# Working through a nanobody interface on a bacterial OB-fold protein

The starting design was a 124-residue nanobody that sat with CDR1 and CDR3 against the strands and adjoining loops of an OB-fold domain-containing protein from a Gammaproteobacteria bacterium.

Target: MNLKPSLITFILAACFSGNVLAQYTGPTTGQMHHLKEILEDSKDEQQVRIKGYLIEKTGDETYLFESDNHVISVEIEQEDFPRQEFNETHLIEITGEVDRDKGEQPEIEVDSITIVK

Starting nanobody: QVQLVESGGGLVQAGGSLTLSCVASGRVHLIKFMGWFRQAPGKEREFVAAINWSDGSTNYADSVKGRFTISRDDAKNTVYLQMNSLKPEETAVYYCAAVYLWVDPRLEEEYLYWGQGTQVTVSS

Computed backbone of the complex, before any changes:
Amino acid sequence: MNLKPSLITFILAACFSGNVLAQYTGPTTGQMHHLKEILEDSKDEQQVRIKGYLIEKTGDETYLFESDNHVISVEIEQEDFPRQEFNETHLIEITGEVDRDKGEQPEIEVDSITIVK
Amino acid sequence: QVQLVESGGGLVQAGGSLTLSCVASGRVHLIKFMGWFRQAPGKEREFVAAINWSDGSTNYADSVKGRFTISRDDAKNTVYLQMNSLKPEETAVYYCAAVYLWVDPRLEEEYLYWGQGTQVTVSS
């Protein structure tokens, strides 16, 4: 008669802690930008990635994008919208490039939209 | 979007004074500039004054410098135009305008939101 107990109990506890990740769904590489910095310091054709809200349509392919109480005009072609409908209350992530014409406020030419939640 | 409602227009004798008000509602926290424009009968709408909502800096048309003062009240989301030493040629509809973008605030085409206007009549 002797000892022992339950190595099985420790083994089961260890198994539950270990290995649930099937797919990486987190952020990818690439700099996440802040809109204030884009407005102040961005260069023409700079690639950007920012989260915010599409708050108003202003023209045929133009919209206002808000992030952290800053607003920029963005251009979005119809084919670049996701099929899922969204509105100004949905947080989105946009990618695209800065358009800085001489003497004008920068705009973003949007390449992609992802609804964050 | 921002909704803008002007008030304070009316009839005043030349040399008199009048204060216009414009109350903003909606997404007012995004406003970068508010301004006043005017349109006299048969004329194009022209810039009068603007205020930078963040730092309070102002711009005036040359024709009104020293006589008109634009100011704001953050607690009421209101901009004012104090008009002194009024001239008959300043008879016009006065419009309040607002914009969310960092633009030249003197250019009417940069403003996205407009009030309905308030009539100012300066009698000689």
């Amino acid at each position: 008669m002797n000892l022992k107990p339950s190595l099985i109990t420790f083994i089961l506890a260890a198994c539950f802690s270990g290995n649930v990740l099937a797919q990486y769904t987190g952020p990818t590489t690439g700099q996440m930008h802040h809109l204030k910095e884009i407005l102040e310091d961005s260069k023409d054709e700079q690639q950007v990635r920012i989260k915010g809200y599409l708050i108003e349509k202003t023209g045929d392919e133009t919209y206002l994008f808000e992030s952290d109480n800053h607003v920029i005009s963005v251009e979005i072609e119809q084919e670049d919208f996701p099929r899922q409908e969204f509105n100004e209350t949905h947080l989105i992530e946009i990618t695209g490039e800065v358009d800085r014409d001489k003497g004008e406020q920068p705009e973003i030419e949007v390449d992609s939209i992802t609804i964050v939640k | 979007q921002v909704q803008l409602v002007e008030s304070g227009g009316g009839l005043v004798q030349a040399g008199g004074s009048l204060t216009l008000s414009c109350v903003a509602s909606g997404r007012v926290h995004l406003i970068k500039f508010m301004g006043w424009f005017r349109q006299a009968p048969g004329k194009e709408r022209e810039f009068v004054a603007a205020i930078n909502w963040s730092d309070g800096s102002t711009n005036y048309a040359d024709s009104v410098k020293g006589r008109f003062t634009i100011s704001r009240d953050d607690a009421k989301n209101t901009v004012y135009l104090q008009m002194n030493s009024l001239k008959p040629e300043e008879t016009a509809v006065y419009y309040c305008a607002a914009v969310y973008l960092w633009v030249d605030p003197r250019l009417e085409e940069e403003y996205l939101y407009w009030g309905q206007g308030t009539q100012v009549t300066v009698s000689s």

Numbering is sequential along each chain, not by an antibody scheme. The binder's L30, Y100 and L101 covered a largely hydrophobic patch around target L64 and V71, while binder Y113 hydrogen-bonded to target E56. Every structure here was predicted, and every effect came from comparing those predictions, with nothing measured.

## CDR1 and the hydrophobic patch

Trial 1 combined R27A and H29R. R27 had rested on target I55, and H29 had grazed target N69. The variant's predicted affinity for the target decreased, so the starting design stayed. R29 gained a salt bridge to target E66 and a hydrogen bond to N69, but A27 held no contact. The new polar bonds may not have repaid the lost packing.

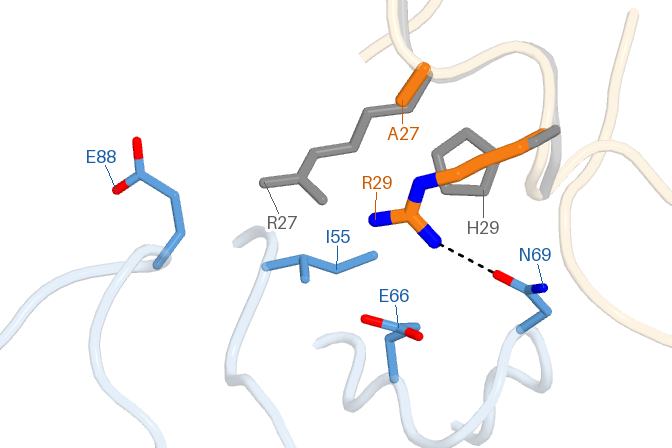
R27A and H29R near target I55, E66 and N69, with old side chains gray, new ones orange and target residues blue. Here and below, any dashes link polar atoms that lie close in one sampled model; the discussion ignores those that don't recur across predictions.

Trial 2 made L30D and L101I. L30 had lain against target E66, N69 and V71, and L101 against target L64, V71, I72 and Q105. The pair was predicted to be highly unfavorable for binding and was dropped. No reliable pose emerged, though aspartate plausibly suited neither the acidic E66 nor the nonpolar V71.

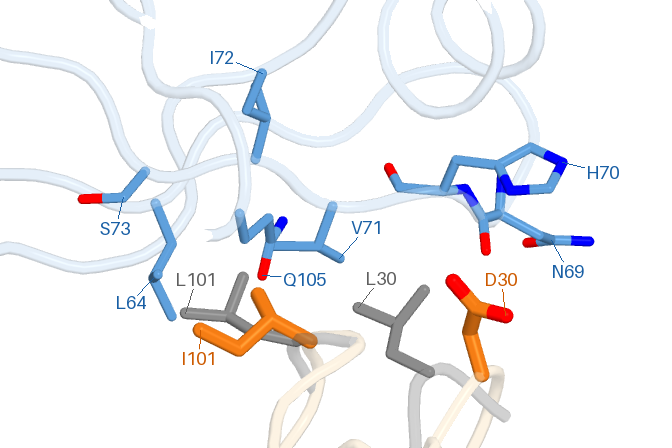
L30D and L101I laid onto the earlier pose, beside target L64, N69, V71 and I72.

Trial 3 paired L101F, on that same patch, with E110W, where glutamate had no steady partner. As a result, predicted affinity was gained, and this became the best design so far. F101 touched target L64, V71 and Q105, and W110 also met Q105. The added aromatic surface seemingly outweighed several lost contacts, including binder W102's backbone bond to target Q105, but neither swap could be credited alone.

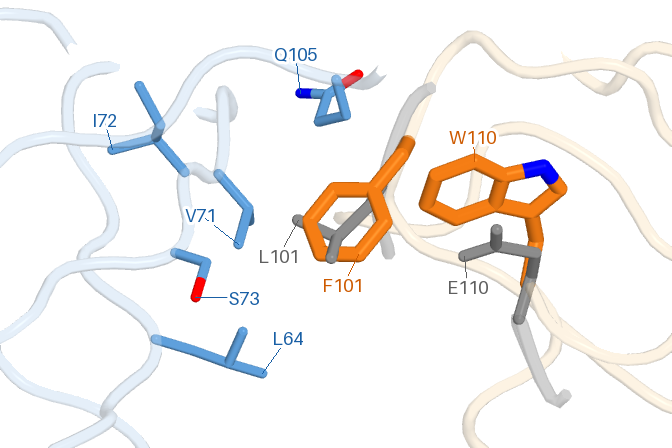
L101F and E110W with target L64, V71 and Q105.

Trial 4 introduced D55G and W102G. Binder D55, in CDR2, had no lasting contact, and W102 had only brushed target Q105. Basically, the glycines pushed predicted binding sharply downward and were not kept. G102 restored the backbone bond to Q105, while binder K32 lost its bond to the backbone of target N69. That trade hardly explained so large a drop.

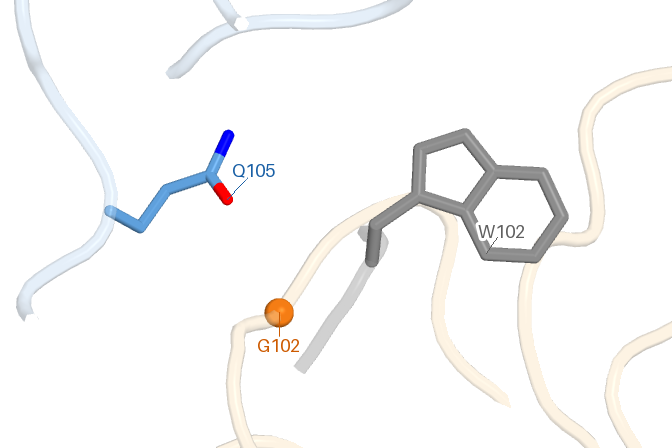
W102G beside target Q105.

## The CDR3 base and target E56

Trial 5 tried F101L and Y113H. F101 had covered the patch, and Y113 had both leaned on and hydrogen-bonded to target E56. For this pair, the computed verdict was strongly unfavorable. H113 kept the bond without the packing, and binder Q1 lost its backbone bond to E56. L101 recovered its original contacts, but W110 left target Q105. Either smaller side chain could have been responsible.

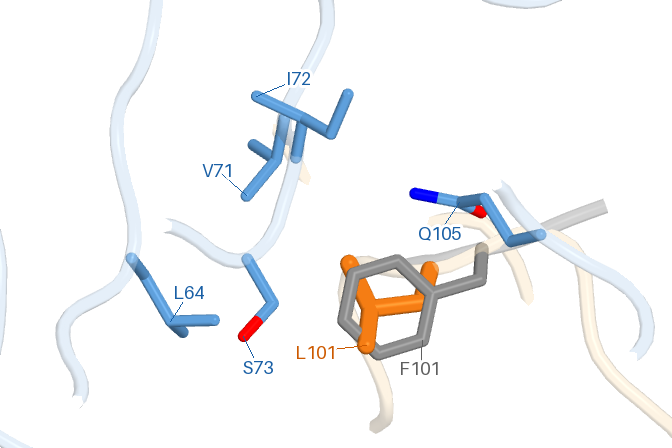
F101L among target L64, V71, I72 and Q105.

Trial 6 made W102Q, at the fringe of target Q105, and Y113N, against target E56. The variant's expected affinity fell steeply. It could not be placed with confidence, perhaps because asparagine lacked tyrosine's reach and flat packing face.

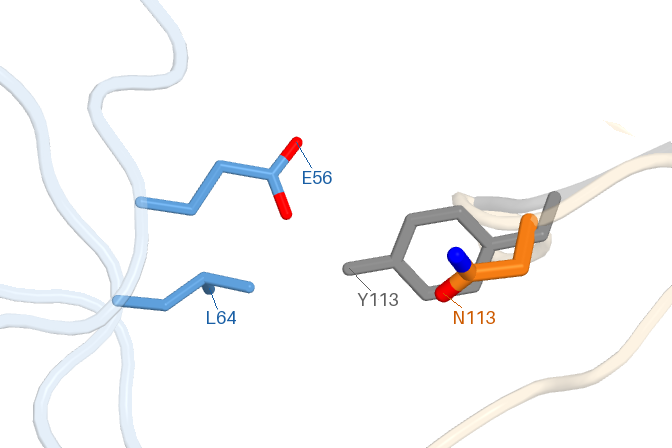
Y113N near target E56 and L64.

Trial 7 repeated Y113N at target E56 and added F101Y on the patch. The combination was modelled as very unfavorable for binding. The pose was again uncertain. Burying a hydroxyl might have been costly, but Y113N could also have accounted for the result.

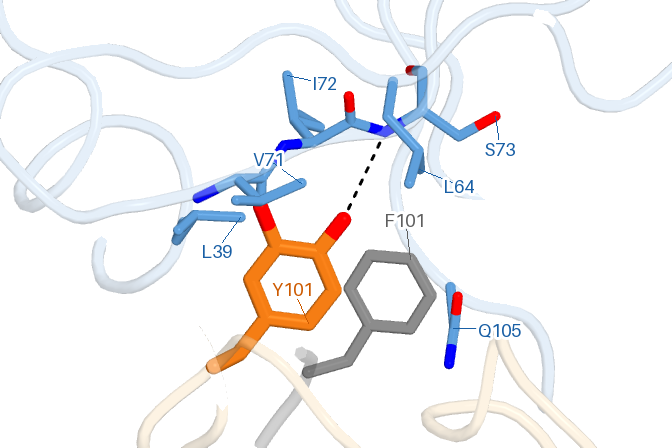
F101Y with target L64, V71, I72 and S73.

Trial 8 combined L112Q, where leucine had skimmed target L64, with Y113D at the target E56 contact. With these swaps, much predicted affinity was lost. The nanobody adopted a different pose, with Q112 against target L39, H70 and V71, and D113 just reaching target Q105. Repulsion between aspartate and E56 may have encouraged the move.

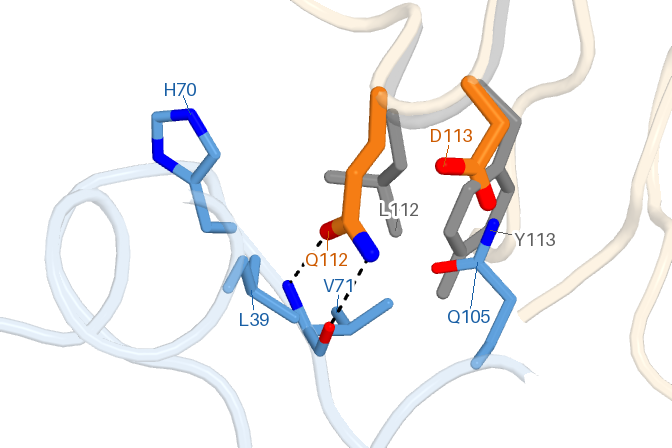
L112Q and Y113D near target L39, H70, V71 and Q105, with the old binder laid onto the new pose.

## Across the CDR loops

Trial 9 made R106E and L107P at CDR3 positions without steady target contacts. In short, they drove computed binding far down. Neither new residue engaged the target, so contacts offered no explanation. Proline's backbone constraint or the charge reversal might have disturbed the loop.

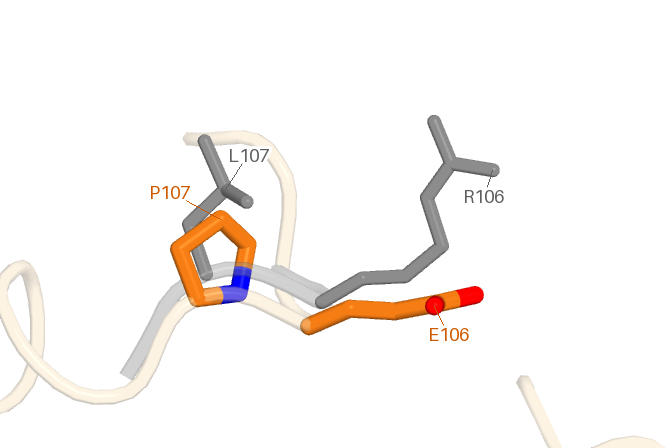
R106E and L107P, with no target residue close enough to draw.

Trial 10 returned to CDR1 with R27I and L30Q, replacing the residues on target I55 and on target E66, N69 and V71, respectively. Looking at these swaps, the predicted verdict was heavily unfavorable. There was no trustworthy pose. As with L30D, a polar replacement may have spoiled leucine's packing, although R27I could have contributed.

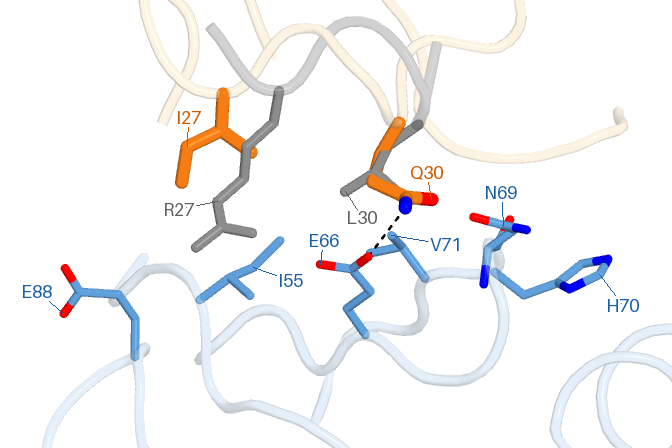
R27I and L30Q beside target I55, E66, N69 and V71.

Trial 11 paired F101L on the patch with Y113E opposite target E56. The variant's modelled affinity decreased greatly, leaving trial 3's as the best design so far. Its placement was unresolved, but exchanging a ring for a negative charge beside E56 was a likely liability.

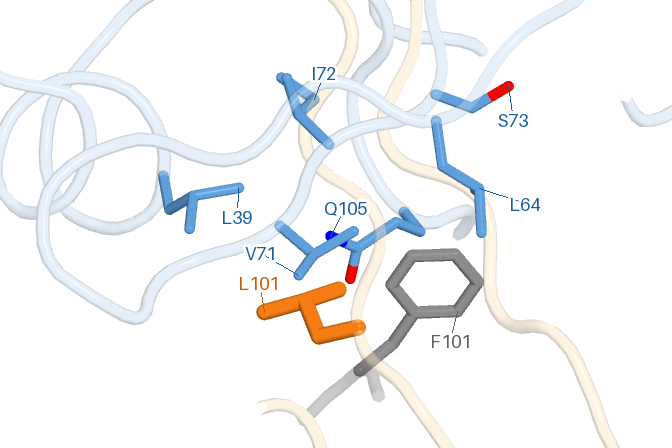
F101L laid onto the earlier pose, with target L64, V71, I72 and Q105.

## CDR3 between the target's loop and strands

Trial 12 made V99T and E109K, neither original residue having held a target contact. The pair was predicted to be favorable for binding, and both swaps were carried forward. K109 formed a salt bridge with target E104, while T99 found no partner. Charge complementarity was the likelier cause, though it was not tested separately.

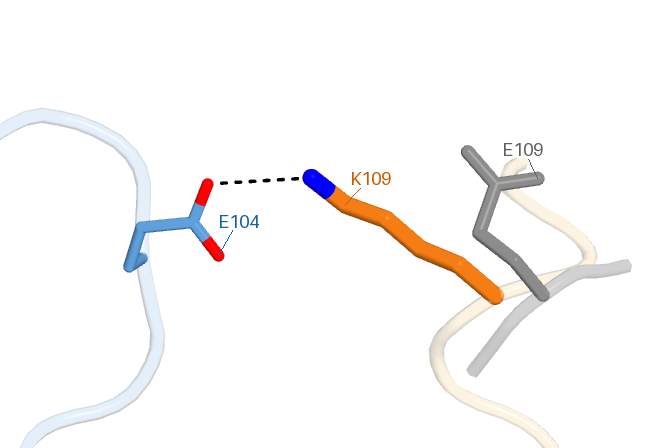
E109K beside target E104.

Trial 13 introduced F101V and V103Q. By then, F101 contacted target L64, V71, I72 and Q105, and binder V103 lightly touched Q105. As a result of the swaps, a great deal of expected affinity was lost. No dependable pose was found, and valine was possibly too short to span the patch.

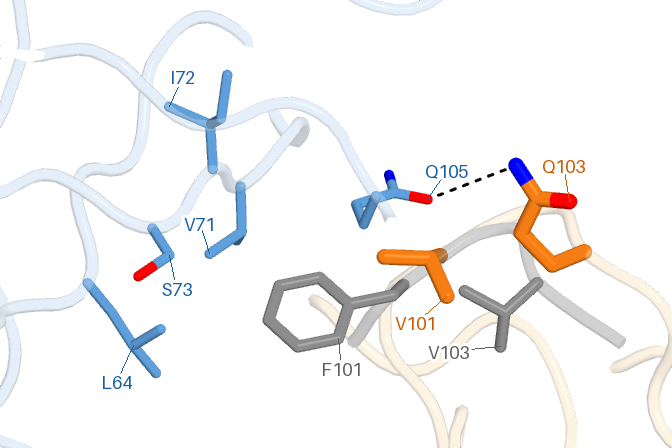
F101V and V103Q with target L64, V71, I72 and Q105.

Trial 14 made Y100E and F101D, replacing two rings that shared target L64 and V71. Basically, this sent predicted binding steeply downward. The variant had no convincing placement, consistent with the cost of stripping water from two carboxylates against a nonpolar surface.

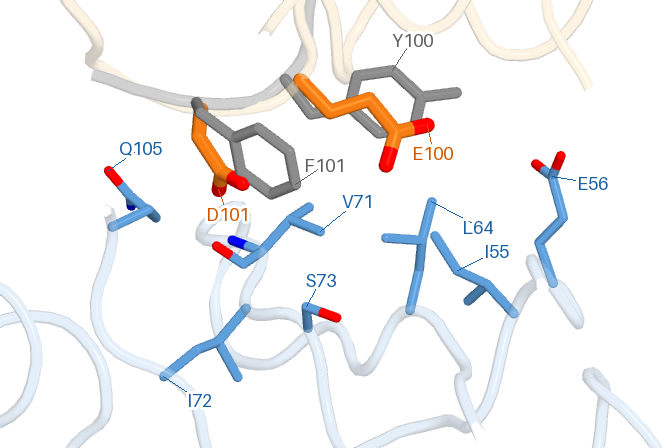
Y100E and F101D laid onto the earlier pose, near target L64, V71 and I72.

Trial 15 combined W102G and V103G. Both binder residues had grazed target Q105, and W102 also target H70. Here the computed verdict was favorable, giving a new best design so far. G102 made a backbone hydrogen bond to target Q105, binder G103 had no steady contact, and F101 lost target V71. Flexibility may have helped the backbone settle. However, W102G had made the same bond in trial 4, so the accompanying swap or the surrounding sequence apparently mattered.

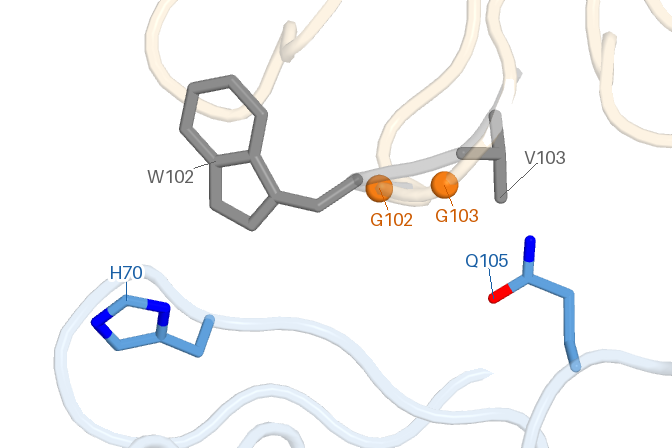
W102G and V103G near target H70 and Q105.

Trial 16 tried L112K, at the edge of target L64, with Y113L at target E56. These swaps were expected to be strongly unfavorable for binding. The pose was too uncertain to read, but leucine's side chain could not have supplied a hydrogen bond to E56.

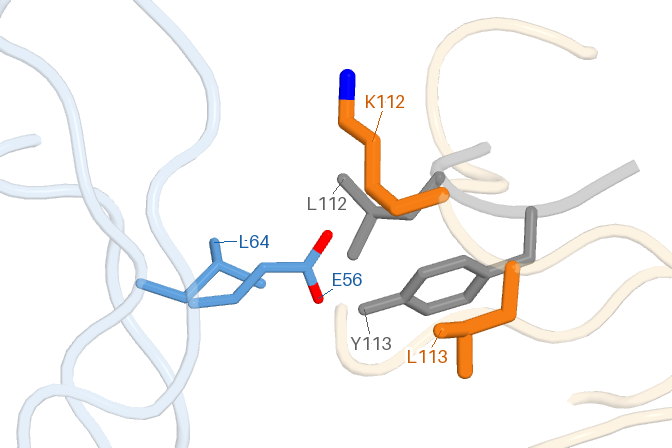
L112K and Y113L near target E56 and L64.

Trial 17 exchanged aromatics through W110F and Y113W. W110 had lain along target G103, E104 and Q105, and Y113 against target E56. With this pair, predicted affinity was lost by a wide margin. F110 gained a backbone bond to target Q105 but no longer reached target G103, and W113 bonded to E56 without packing against it. Among other shifts, binder R27 gained a salt bridge to target E66 and F101 left target L64. Ring shape seemed to matter beyond aromatic character.

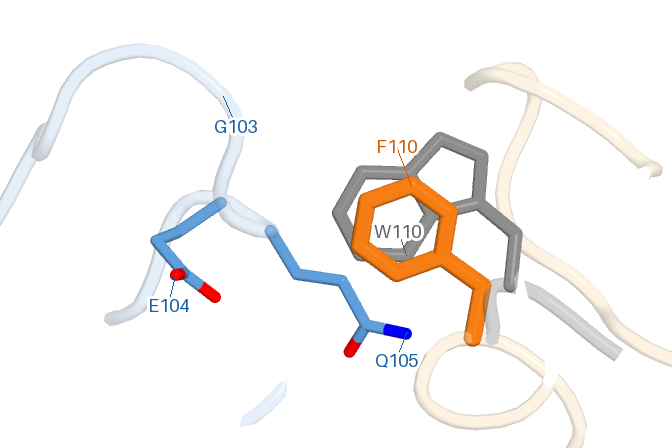
W110F beside target G103, E104 and Q105.

## The whole interface

The best design overall came from trial 15 and carried V99T, L101F, W102G, V103G, E109K and E110W. It was predicted to bind far better than the start, with a confidently modelled interface.

Final nanobody: QVQLVESGGGLVQAGGSLTLSCVASGRVHLIKFMGWFRQAPGKEREFVAAINWSDGSTNYADSVKGRFTISRDDAKNTVYLQMNSLKPEETAVYYCAATYFGGDPRLEKWYLYWGQGTQVTVSS

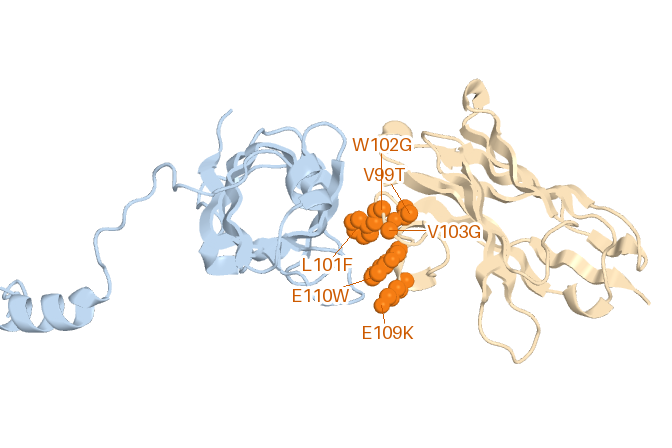
The final complex, with the target pale blue, the binder pale orange and side chains that differ from the start as orange spheres.

The predictions favored nonpolar coverage of the target's L64, V71 and I72 patch, supplied by binder L30, Y100 and F101, with R27 resting on target I55. On the target's G103 to Q105 loop, they favored a broad ring at binder position 110, a positive charge at 109 facing target E104 and, in this background, glycines at binder 102 and 103. At target E56 they favored Y113, which both packed and hydrogen-bonded. Every variant that replaced it fared far worse.

The predictions argued against acidic residues on the patch or opposite target E56, polar residues at binder 30, and short side chains at binder 101. Since all swaps came in pairs, these preferences for single positions remained inferences.